Mutating a nanobody against a bacterial peroxiredoxin

A lysine near the end of a helix is the landmark of this site on a thioredoxin-dependent peroxiredoxin from Pseudomonadota, offering both a positive charge and a long hydrocarbon stem. The binder is a nanobody. All complexes here are modelled, and the binding outcomes drawn from them are predictions, not measurements.

Target sequence: MKKISIGDPVPNFTFNCTDPNLHSFADLLGSNIVLYFYPKDNTPGCTLEGRDFKILHPSFLECNTRVLGVSRDNLLCHEKFSTKLGLPFALITDPDEKLCQYFNVVIENNIILRFLMGIERTTFFIDDQGIIRHIWKKIRAKGHAQQVLDTVKKILQK

Starting nanobody: EVQLLESGGGLVQPGGSLRLSCAASGRSLSLYVTAWFRQAPGKERELVSEILLDGLTFYADSVKGRFTISRDNSKNTLYLQMNSLKPEDTAVYYCNALRTINGRVSEYWGQGTLVTVSS

This is the structural model for those sequences.
Amino acid sequence: MKKISIGDPVPNFTFNCTDPNLHSFADLLGSNIVLYFYPKDNTPGCTLEGRDFKILHPSFLECNTRVLGVSRDNLLCHEKFSTKLGLPFALITDPDEKLCQYFNVVIENNIILRFLMGIERTTFFIDDQGIIRHIWKKIRAKGHAQQVLDTVKKILQK
Amino acid sequence: EVQLLESGGGLVQPGGSLRLSCAASGRSLSLYVTAWFRQAPGKERELVSEILLDGLTFYADSVKGRFTISRDNSKNTLYLQMNSLKPEDTAVYYCNALRTINGRVSEYWGQGTLVTVSS
């Protein structure tokens, strides 16, 4: 199994998400992407993380960077969560773990927590040509969105 | 579409209190994530406080313990109670209502109300 890493191109995955006009990674080419994986809608950590990305979203847009969240929740759950928080970016549904497995964010060796936690909180920065430039693994939600923004600015040398 | 009108700003001494109101018309504020922002002279607009649709509230660190956001659905009005005011709180305060449905973002702003904290 080939492990995705910095320097790899992201394949043109198709997906369903809360933006009805967005269906694949090809729709995002020409923009940088912050792709953040989180365990589950409506939990305190995921609420804090989503809200923090919302607050900083104008700053990401100034850097030609779109934000997208990914979890295994279904589209209806994502739509409710997005509306509750007022998210200005899309949440991708991944119920079959197609993206989660490819990006290697599934907690495979934790049989005790599989019903509560199955996704390691992980964020990817993907440049405007679809190339992975940075990975944040095993992160905590608090302070993470600002850390991502700071690093993105350094990578882009703005 | 919702229209937002702020009131309650003014001149106040350090340590004093003010209550800002944001009267909404056109649609119920209960449909929106609602917030207060402020912009001090020479600075960027910053989030002061926010109420999510489920009623969960958030505060900027600089105002925690001194400011309280609330919403009265029967009056369709958002409030900001500001206590223990400091000169640093001097700014134009803006009411904000935001709703995201099916990827569509609708955001509405009031015209602002000036708060001046000075002796």
């Amino acid at each position: 199994m080939k492990k995705i890493s910095i320097g790899d191109p992201v394949p043109n995955f198709t997906f369903n998400c809360t933006d009805p006009n967005l269906h694949s990674f090809a729709d995002l080419l020409g923009s940088n992407i912050v792709l953040y994986f989180y365990p589950k809608d409506n939990t305190p950590g995921c609420t804090l993380e989503g809200r923090d990305f919302k607050i900083l979203h104008p700053s990401f847009l100034e850097c030609n960077t779109r934000v997208l969240g990914v979890s295994r929740d279904n589209l209806l759950c994502h739509e409710k969560f997005s509306t509750k928080l007022g998210l200005p970016f899309a949440l991708i549904t991944d119920p079959d773990e197609k993206l989660c497995q490819y990006f290697n964010v599934v907690i495979e060796n934790n049989i005790i927590l599989r019903f509560l936690m199955g996704i390691e909180r992980t964020t990817f920065f993907i440049d405007d040509q679809g190339i992975i430039r940075h990975i944040w693994k095993k992160i905590r939600a608090k302070g993470h969105a600002q850390q991502v923004l700071d690093t993105v600015k350094k990578i882009l040398q703005k | 579409e919702v229209q937002l009108l702020e009131s309650g700003g003014g001149l106040v001494q350090p340590g004093g209190s003010l209550r800002l109101s944001c009267a909404a018309s056109g649609r119920s504020l209960s449909l929106y994530v609602t917030a207060w922002f402020r912009q001090a002279p020479g600075k960027e607009r910053e989030l002061v406080s926010e109420i999510l649709l489920d009623g969960l509230t958030f505060y900027a660190d600089s105002v925690k313990g001194r400011f309280t956001i609330s919403r009265d659905n029967s009056k369709n009005t958002l409030y900001l109670q500001m206590n223990s005011l400091k000169p640093e709180d001097t700014a134009v305060y803006y009411c904000n209502a935001l709703r995201t449905i099916n990827g569509r973002v609708s955001e509405y702003w009031g015209q602002g109300t000036l708060v001046t904290v000075s002796s």

Numbering runs sequentially along each chain, not by an antibody scheme. At the start, the binder's CDR2 meets that lysine, target Lys84, along with Arg51 and Lys54, while CDR3 lies along the target loop from Gly86 to Pro88. Each step mutates the best design so far, the incumbent, and is compared with it.

Step 1. With p.Val33Glu in CDR1, predicted affinity decreases sharply. Val33 packs against target Leu85, and the variant has no reliable pose from which to read new contacts. A carboxylate is probably a poor replacement for a small nonpolar group beside a leucine. The starting design stays.

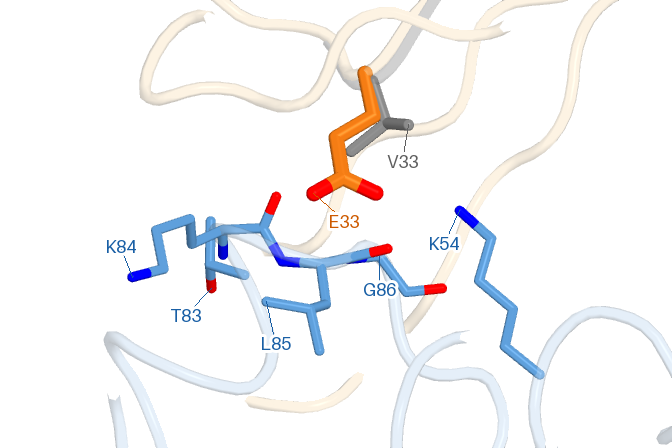
p.Val33Glu laid onto the earlier pose near target Lys54, Lys84 and Leu85, with the old side chain gray, the new one orange and target residues blue. Here and below, any dashes link polar atoms that lie close in one sampled model; a bond that most other predictions lack is treated as absent in the text.

Step 2. The CDR2 mutation p.Phe58Trp brings a large decrease in predicted affinity. Phe58 rests against target Arg51, whereas the tryptophan variant cannot be placed with confidence. Both rings can pair with arginine in principle, so the larger indole may simply not fit. Phe58 remains.

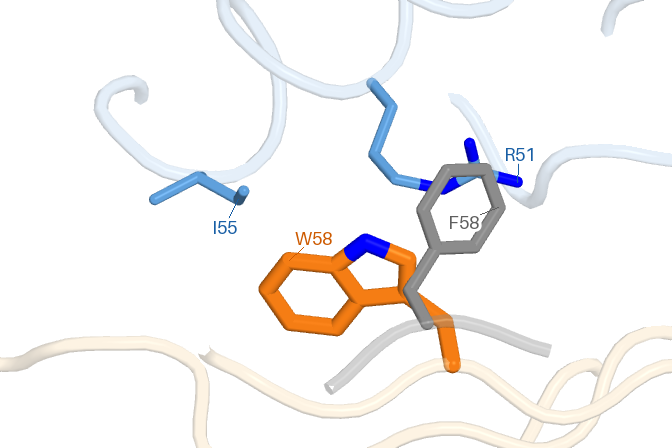
p.Phe58Trp with target Arg51 and Ile55.

Step 3. Combining p.Val33Glu + p.Leu98Thr decreases predicted affinity steeply. The incumbent uses Val33 against target Leu85 and CDR3 Leu98 against target Gly86; the double mutant yields no dependable complex and is dropped. Since Glu33 alone already does this, we learn little about threonine at 98.

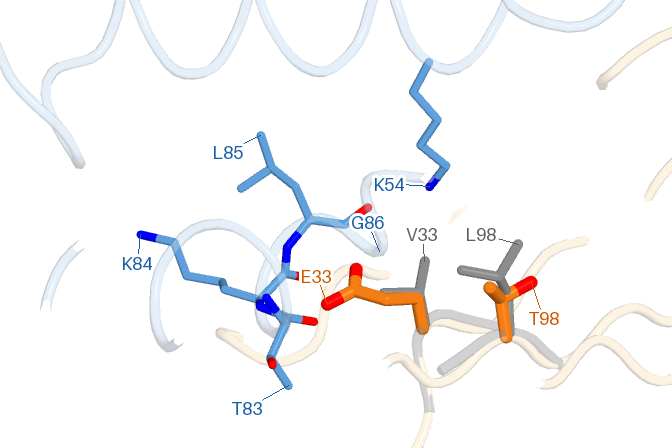
p.Val33Glu + p.Leu98Thr laid onto the earlier pose near target Leu85 and Gly86.

Step 4. For p.Asn102Tyr in CDR3, predicted affinity is essentially unchanged. Asn102 only grazes target Thr18, Pro20 and Glu79. Tyr102 packs on Glu79 and makes a backbone hydrogen bond to it. The position evidently accepts a ring, but the added contacts bring no clear benefit, and the incumbent stands.

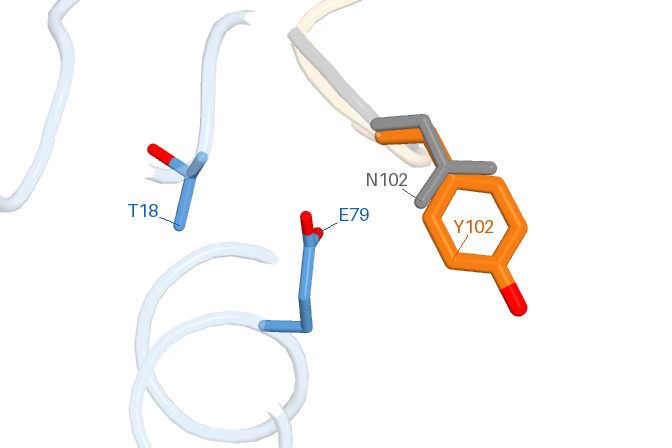
p.Asn102Tyr with target Thr18 and Glu79.

Step 5. Predicted affinity decreases greatly with p.Leu56Val in CDR2. Leu56 makes only glancing contact with target Thr47, yet the valine variant has no trustworthy pose. The contacts do not explain this, though branching nearer the backbone might disturb the loop. Leucine stays.

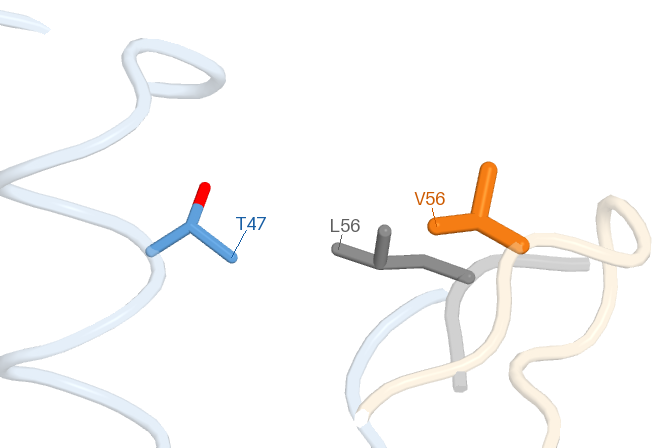
p.Leu56Val with target Thr47.

Step 6. Next is p.Val105Ile in CDR3, and predicted affinity decreases sharply. Val105 packs against target Pro88, while the isoleucine version finds no convincing placement. One extra carbon could crowd a snug fit against the rigid proline ring, but that is a guess. Val105 is retained.

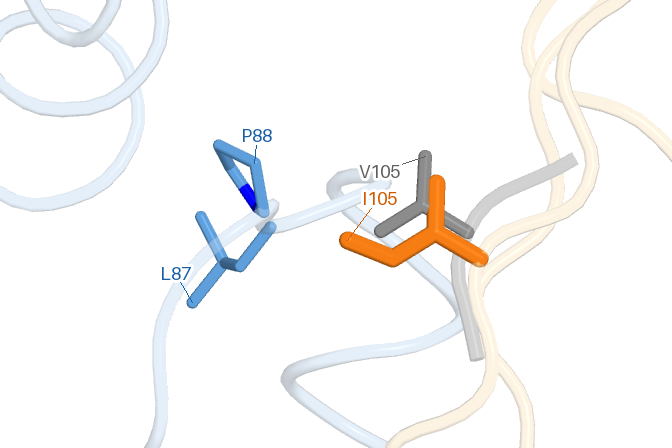
p.Val105Ile with target Leu87 and Pro88.

Step 7. Making p.Asp54Gln in CDR2 causes a large decrease in predicted affinity. Asp54 both packs against target Lys84 and forms a salt bridge with it. Glutamine is longer and neutral, so it cannot keep the ion pair, which may be why no reliable pose emerges. The mutation is discarded.

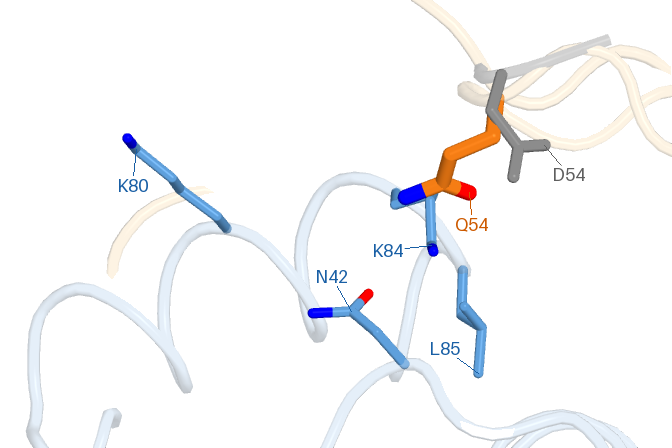
p.Asp54Gln laid onto the earlier pose near target Lys80, Lys84 and Leu85.

Step 8. With p.Asn102Arg, predicted affinity increases. Where asparagine merely brushes target Thr18, Pro20 and Glu79, arginine forms a salt bridge with Glu79. Its reach and positive charge plausibly suit this acidic spot, supplying something the neutral tyrosine of step 4 cannot. This variant becomes the incumbent.

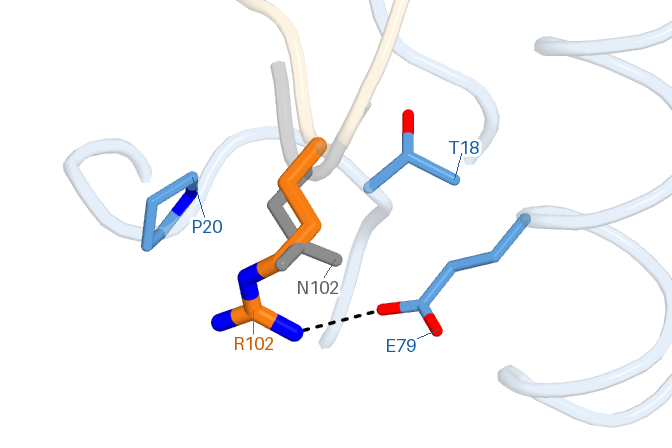
p.Asn102Arg with target Thr18, Pro20 and Glu79.

Step 9. The CDR2 pair p.Glu50Tyr + p.Asp54Glu decreases predicted affinity heavily. In the incumbent, Glu50 forms salt bridges with target Arg51 and Lys54, and Asp54 with target Lys84. Tyrosine removes one charge, glutamate pushes the other farther out, and the resulting pose is too uncertain to interpret. Either could be responsible, and neither is kept.

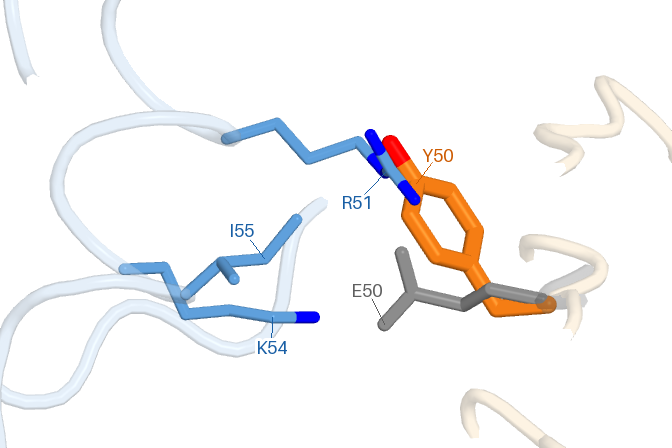
p.Glu50Tyr laid onto the earlier pose near target Arg51, Lys54 and Ile55.

Step 10. Predicted affinity decreases drastically for p.Leu53Tyr + p.Thr100Lys. Leu53 in CDR2 packs on target Thr83 and Lys84 and shares a backbone hydrogen bond with the latter. Thr100 in CDR3 hydrogen-bonds through its backbone to target Thr83, and both packs on target Gly86 and Leu87 and bonds to their backbone. The variant has no credible pose and is set aside. Larger side chains may overfill these sites, but their effects cannot be separated.

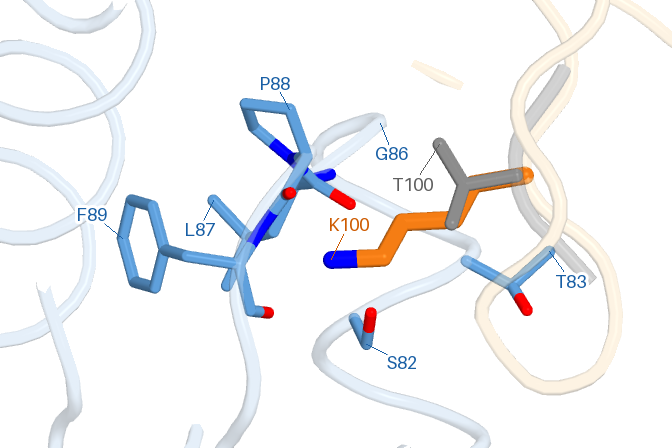
p.Thr100Lys laid onto the earlier pose near target Thr83, Gly86 and Leu87.

Step 11. On its own, p.Glu50Ser decreases predicted affinity by a wide margin. Serine is too short and lacks the charge to replace the Glu50 salt bridges with target Arg51 and Lys54, and no dependable complex forms in the model. Since bulk cannot be blamed here, the acid itself probably matters. Glu50 stays.

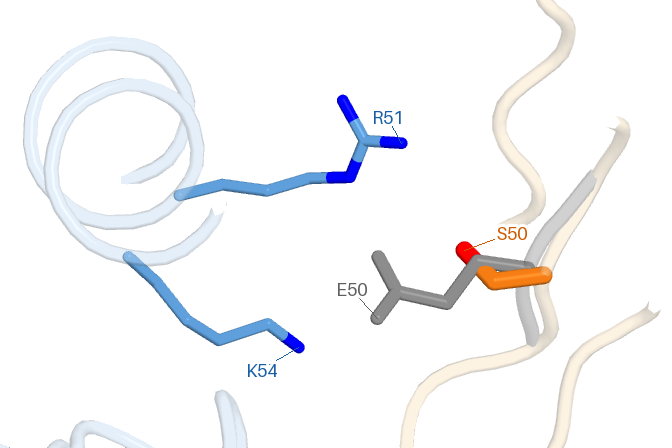
p.Glu50Ser laid onto the earlier pose near target Arg51 and Lys54.

Step 12. Two tyrosines, p.Asp54Tyr + p.Leu98Tyr, give a steep decrease in predicted affinity. They replace the acid paired with target Lys84 and the leucine lying on target Gly86, leaving the binding mode unresolved. Charge loss at 54 would fit step 7, although Tyr98 may contribute. The incumbent holds.

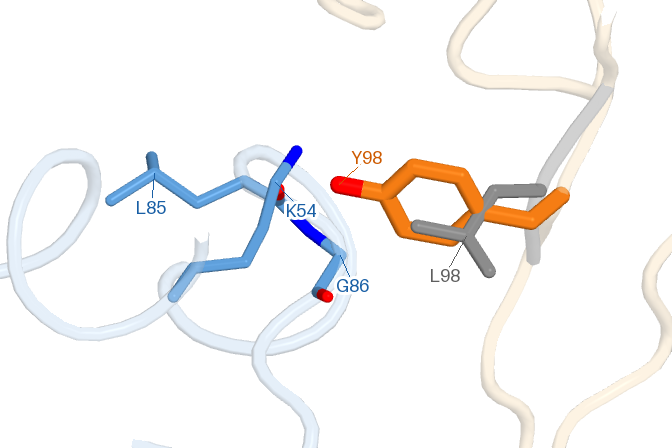
p.Leu98Tyr laid onto the earlier pose near target Lys54, Leu85 and Gly86.

Step 13. Under p.Leu98Arg, predicted affinity decreases sharply. Arg98 preserves the leucine's packing on target Gly86 and adds a hydrogen bond to its backbone, but the salt bridge between binder Arg102 and target Glu79 disappears. Perhaps CDR3 shifts, or a positive charge sits badly near target Lys54. A new hydrogen bond can come at a price elsewhere, and Leu98 remains.

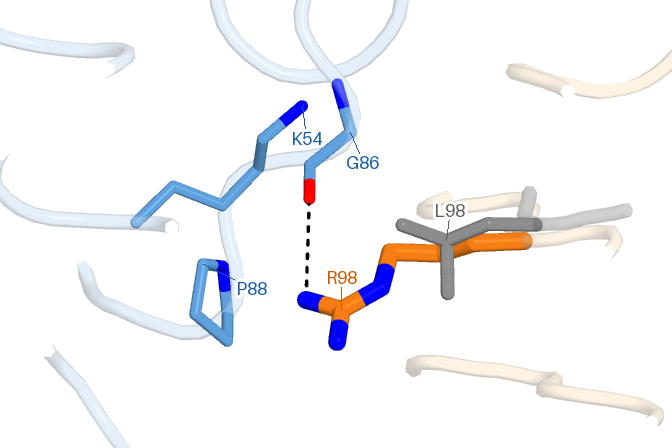
p.Leu98Arg with target Lys54, Gly86 and Pro88.

Step 14. Swapping isomers with p.Leu53Ile leaves predicted affinity about level. Isoleucine still packs on target Thr83 and Lys84. The backbone hydrogen bond with Lys84 goes, while binder Arg102 gains packing on target Pro20. These changes may offset each other, or both be minor. The incumbent keeps Leu53.

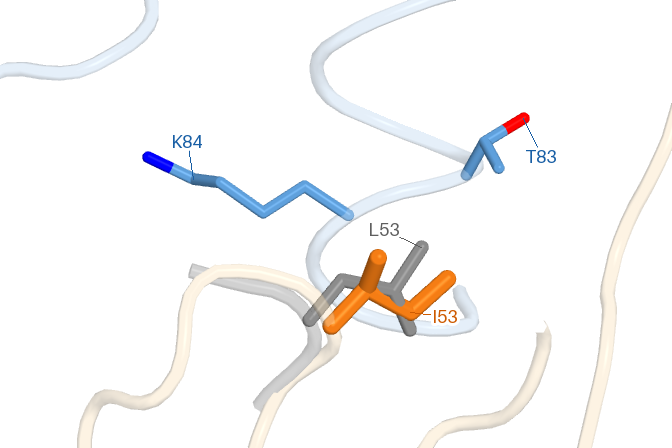
p.Leu53Ile with target Thr83 and Lys84.

Step 15. The same swap one position earlier, p.Leu52Ile, increases predicted affinity. Leu52 packs only on target Leu85, whereas Ile52 reaches both Lys84 and Leu85. Size and hydrophobicity are unchanged, so the gain likely comes from shape, with the branched side chain fitting better against this helix end. Ile52 joins Arg102 in the new incumbent.

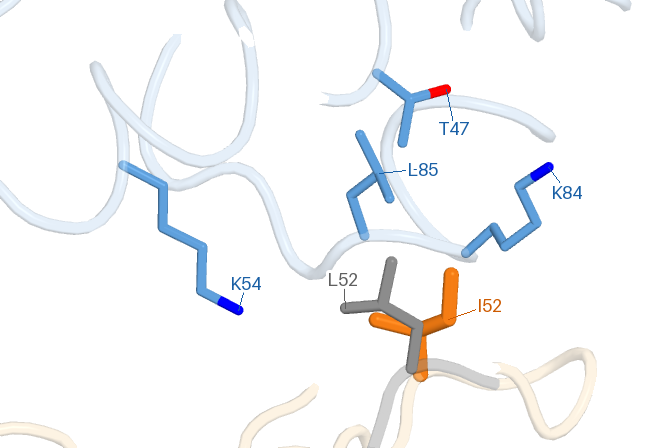
p.Leu52Ile with target Lys84 and Leu85.

Step 16. Trimming with p.Leu53Ala decreases predicted affinity. Alanine retains the backbone hydrogen bond and packing with target Lys84 but loses the leucine's contact with target Thr83. Read alongside step 14, this suggests that enough side chain to cover Thr83 matters more than the hydrogen bond. Leu53 stays.

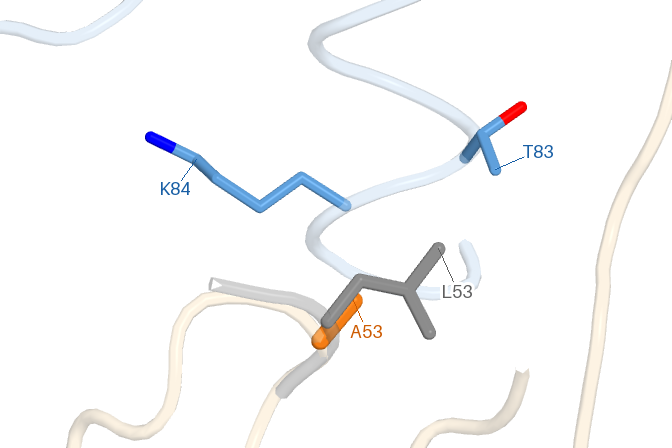
p.Leu53Ala with target Thr83 and Lys84.

Step 17. With p.Arg102Trp + p.Gly103Ser in CDR3, predicted affinity increases. In the current incumbent's model, Arg102 no longer shows its salt bridge and only skims target Thr18, Asp19, Pro20 and Glu79. Trp102 packs on target Thr18, Leu75 and Glu79, with a backbone hydrogen bond to Glu79. Gly103 offers one backbone hydrogen bond with target Thr18; Ser103 bonds to Thr18 itself and to the backbone of Thr18 and Asp19, and packs on Asp19. Binder Ile101 loses its packing on target Thr83. The broad ring and small hydroxyl plausibly outweigh that loss, though neither can be credited alone. Both are kept.

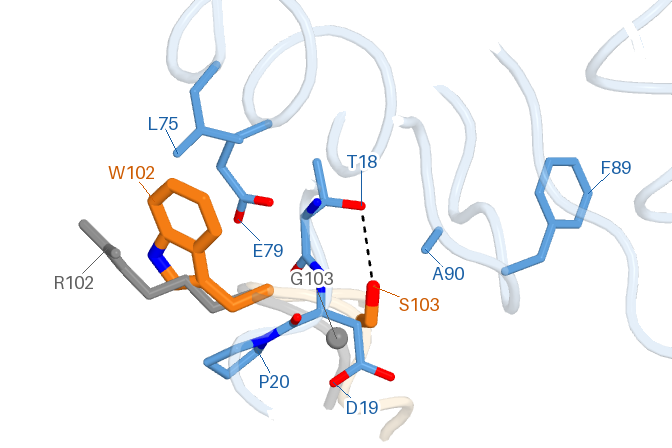
p.Arg102Trp + p.Gly103Ser with target Thr18, Asp19, Leu75 and Glu79.

The best design overall carries p.Leu52Ile + p.Arg102Trp + p.Gly103Ser relative to the step 8 variant, or p.Leu52Ile + p.Asn102Trp + p.Gly103Ser relative to the start. Its modelled interface is confident, and its predicted affinity is far higher than the starting nanobody's.

Final nanobody: EVQLLESGGGLVQPGGSLRLSCAASGRSLSLYVTAWFRQAPGKERELVSEIILDGLTFYADSVKGRFTISRDNSKNTLYLQMNSLKPEDTAVYYCNALRTIWSRVSEYWGQGTLVTVSS

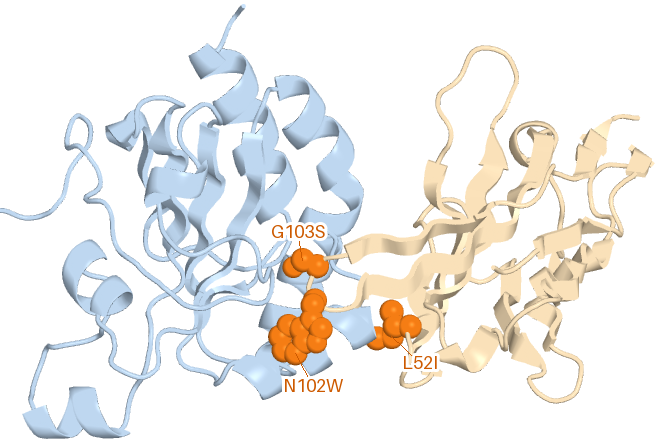
The whole final complex, with the target pale blue, the binder pale orange and side chains that differ from the start as orange spheres.

So what does this target want? The predictions favor acids facing its basic residues: binder Glu50 for target Arg51 and Lys54, and binder Asp54 for target Lys84. Around target Thr83 to Leu85 they favor aliphatic packing from binder Val33, Ile52 and either leucine or isoleucine at 53. Binder Phe58 covers target Arg51, and framework Leu47, never varied, rests on target Ile55. Along the target's Gly86 to Pro88 loop, the favored design keeps Leu98, the hydrogen-bonding Thr100 and a compact Val105.

The predictions leave most room for gain at binder positions 102 and 103, where they favor arginine at 102 near target Glu79 or, in the best design, tryptophan paired with a serine that bonds to target Thr18 and Asp19. They argue against neutralizing binder positions 50 or 54, putting glutamate at 33 or arginine at 98, shrinking 53 to alanine, and enlarging 58 or 105. Even valine for the lightly engaged Leu56 is disfavored, so a conservative mutation is not automatically a safe one.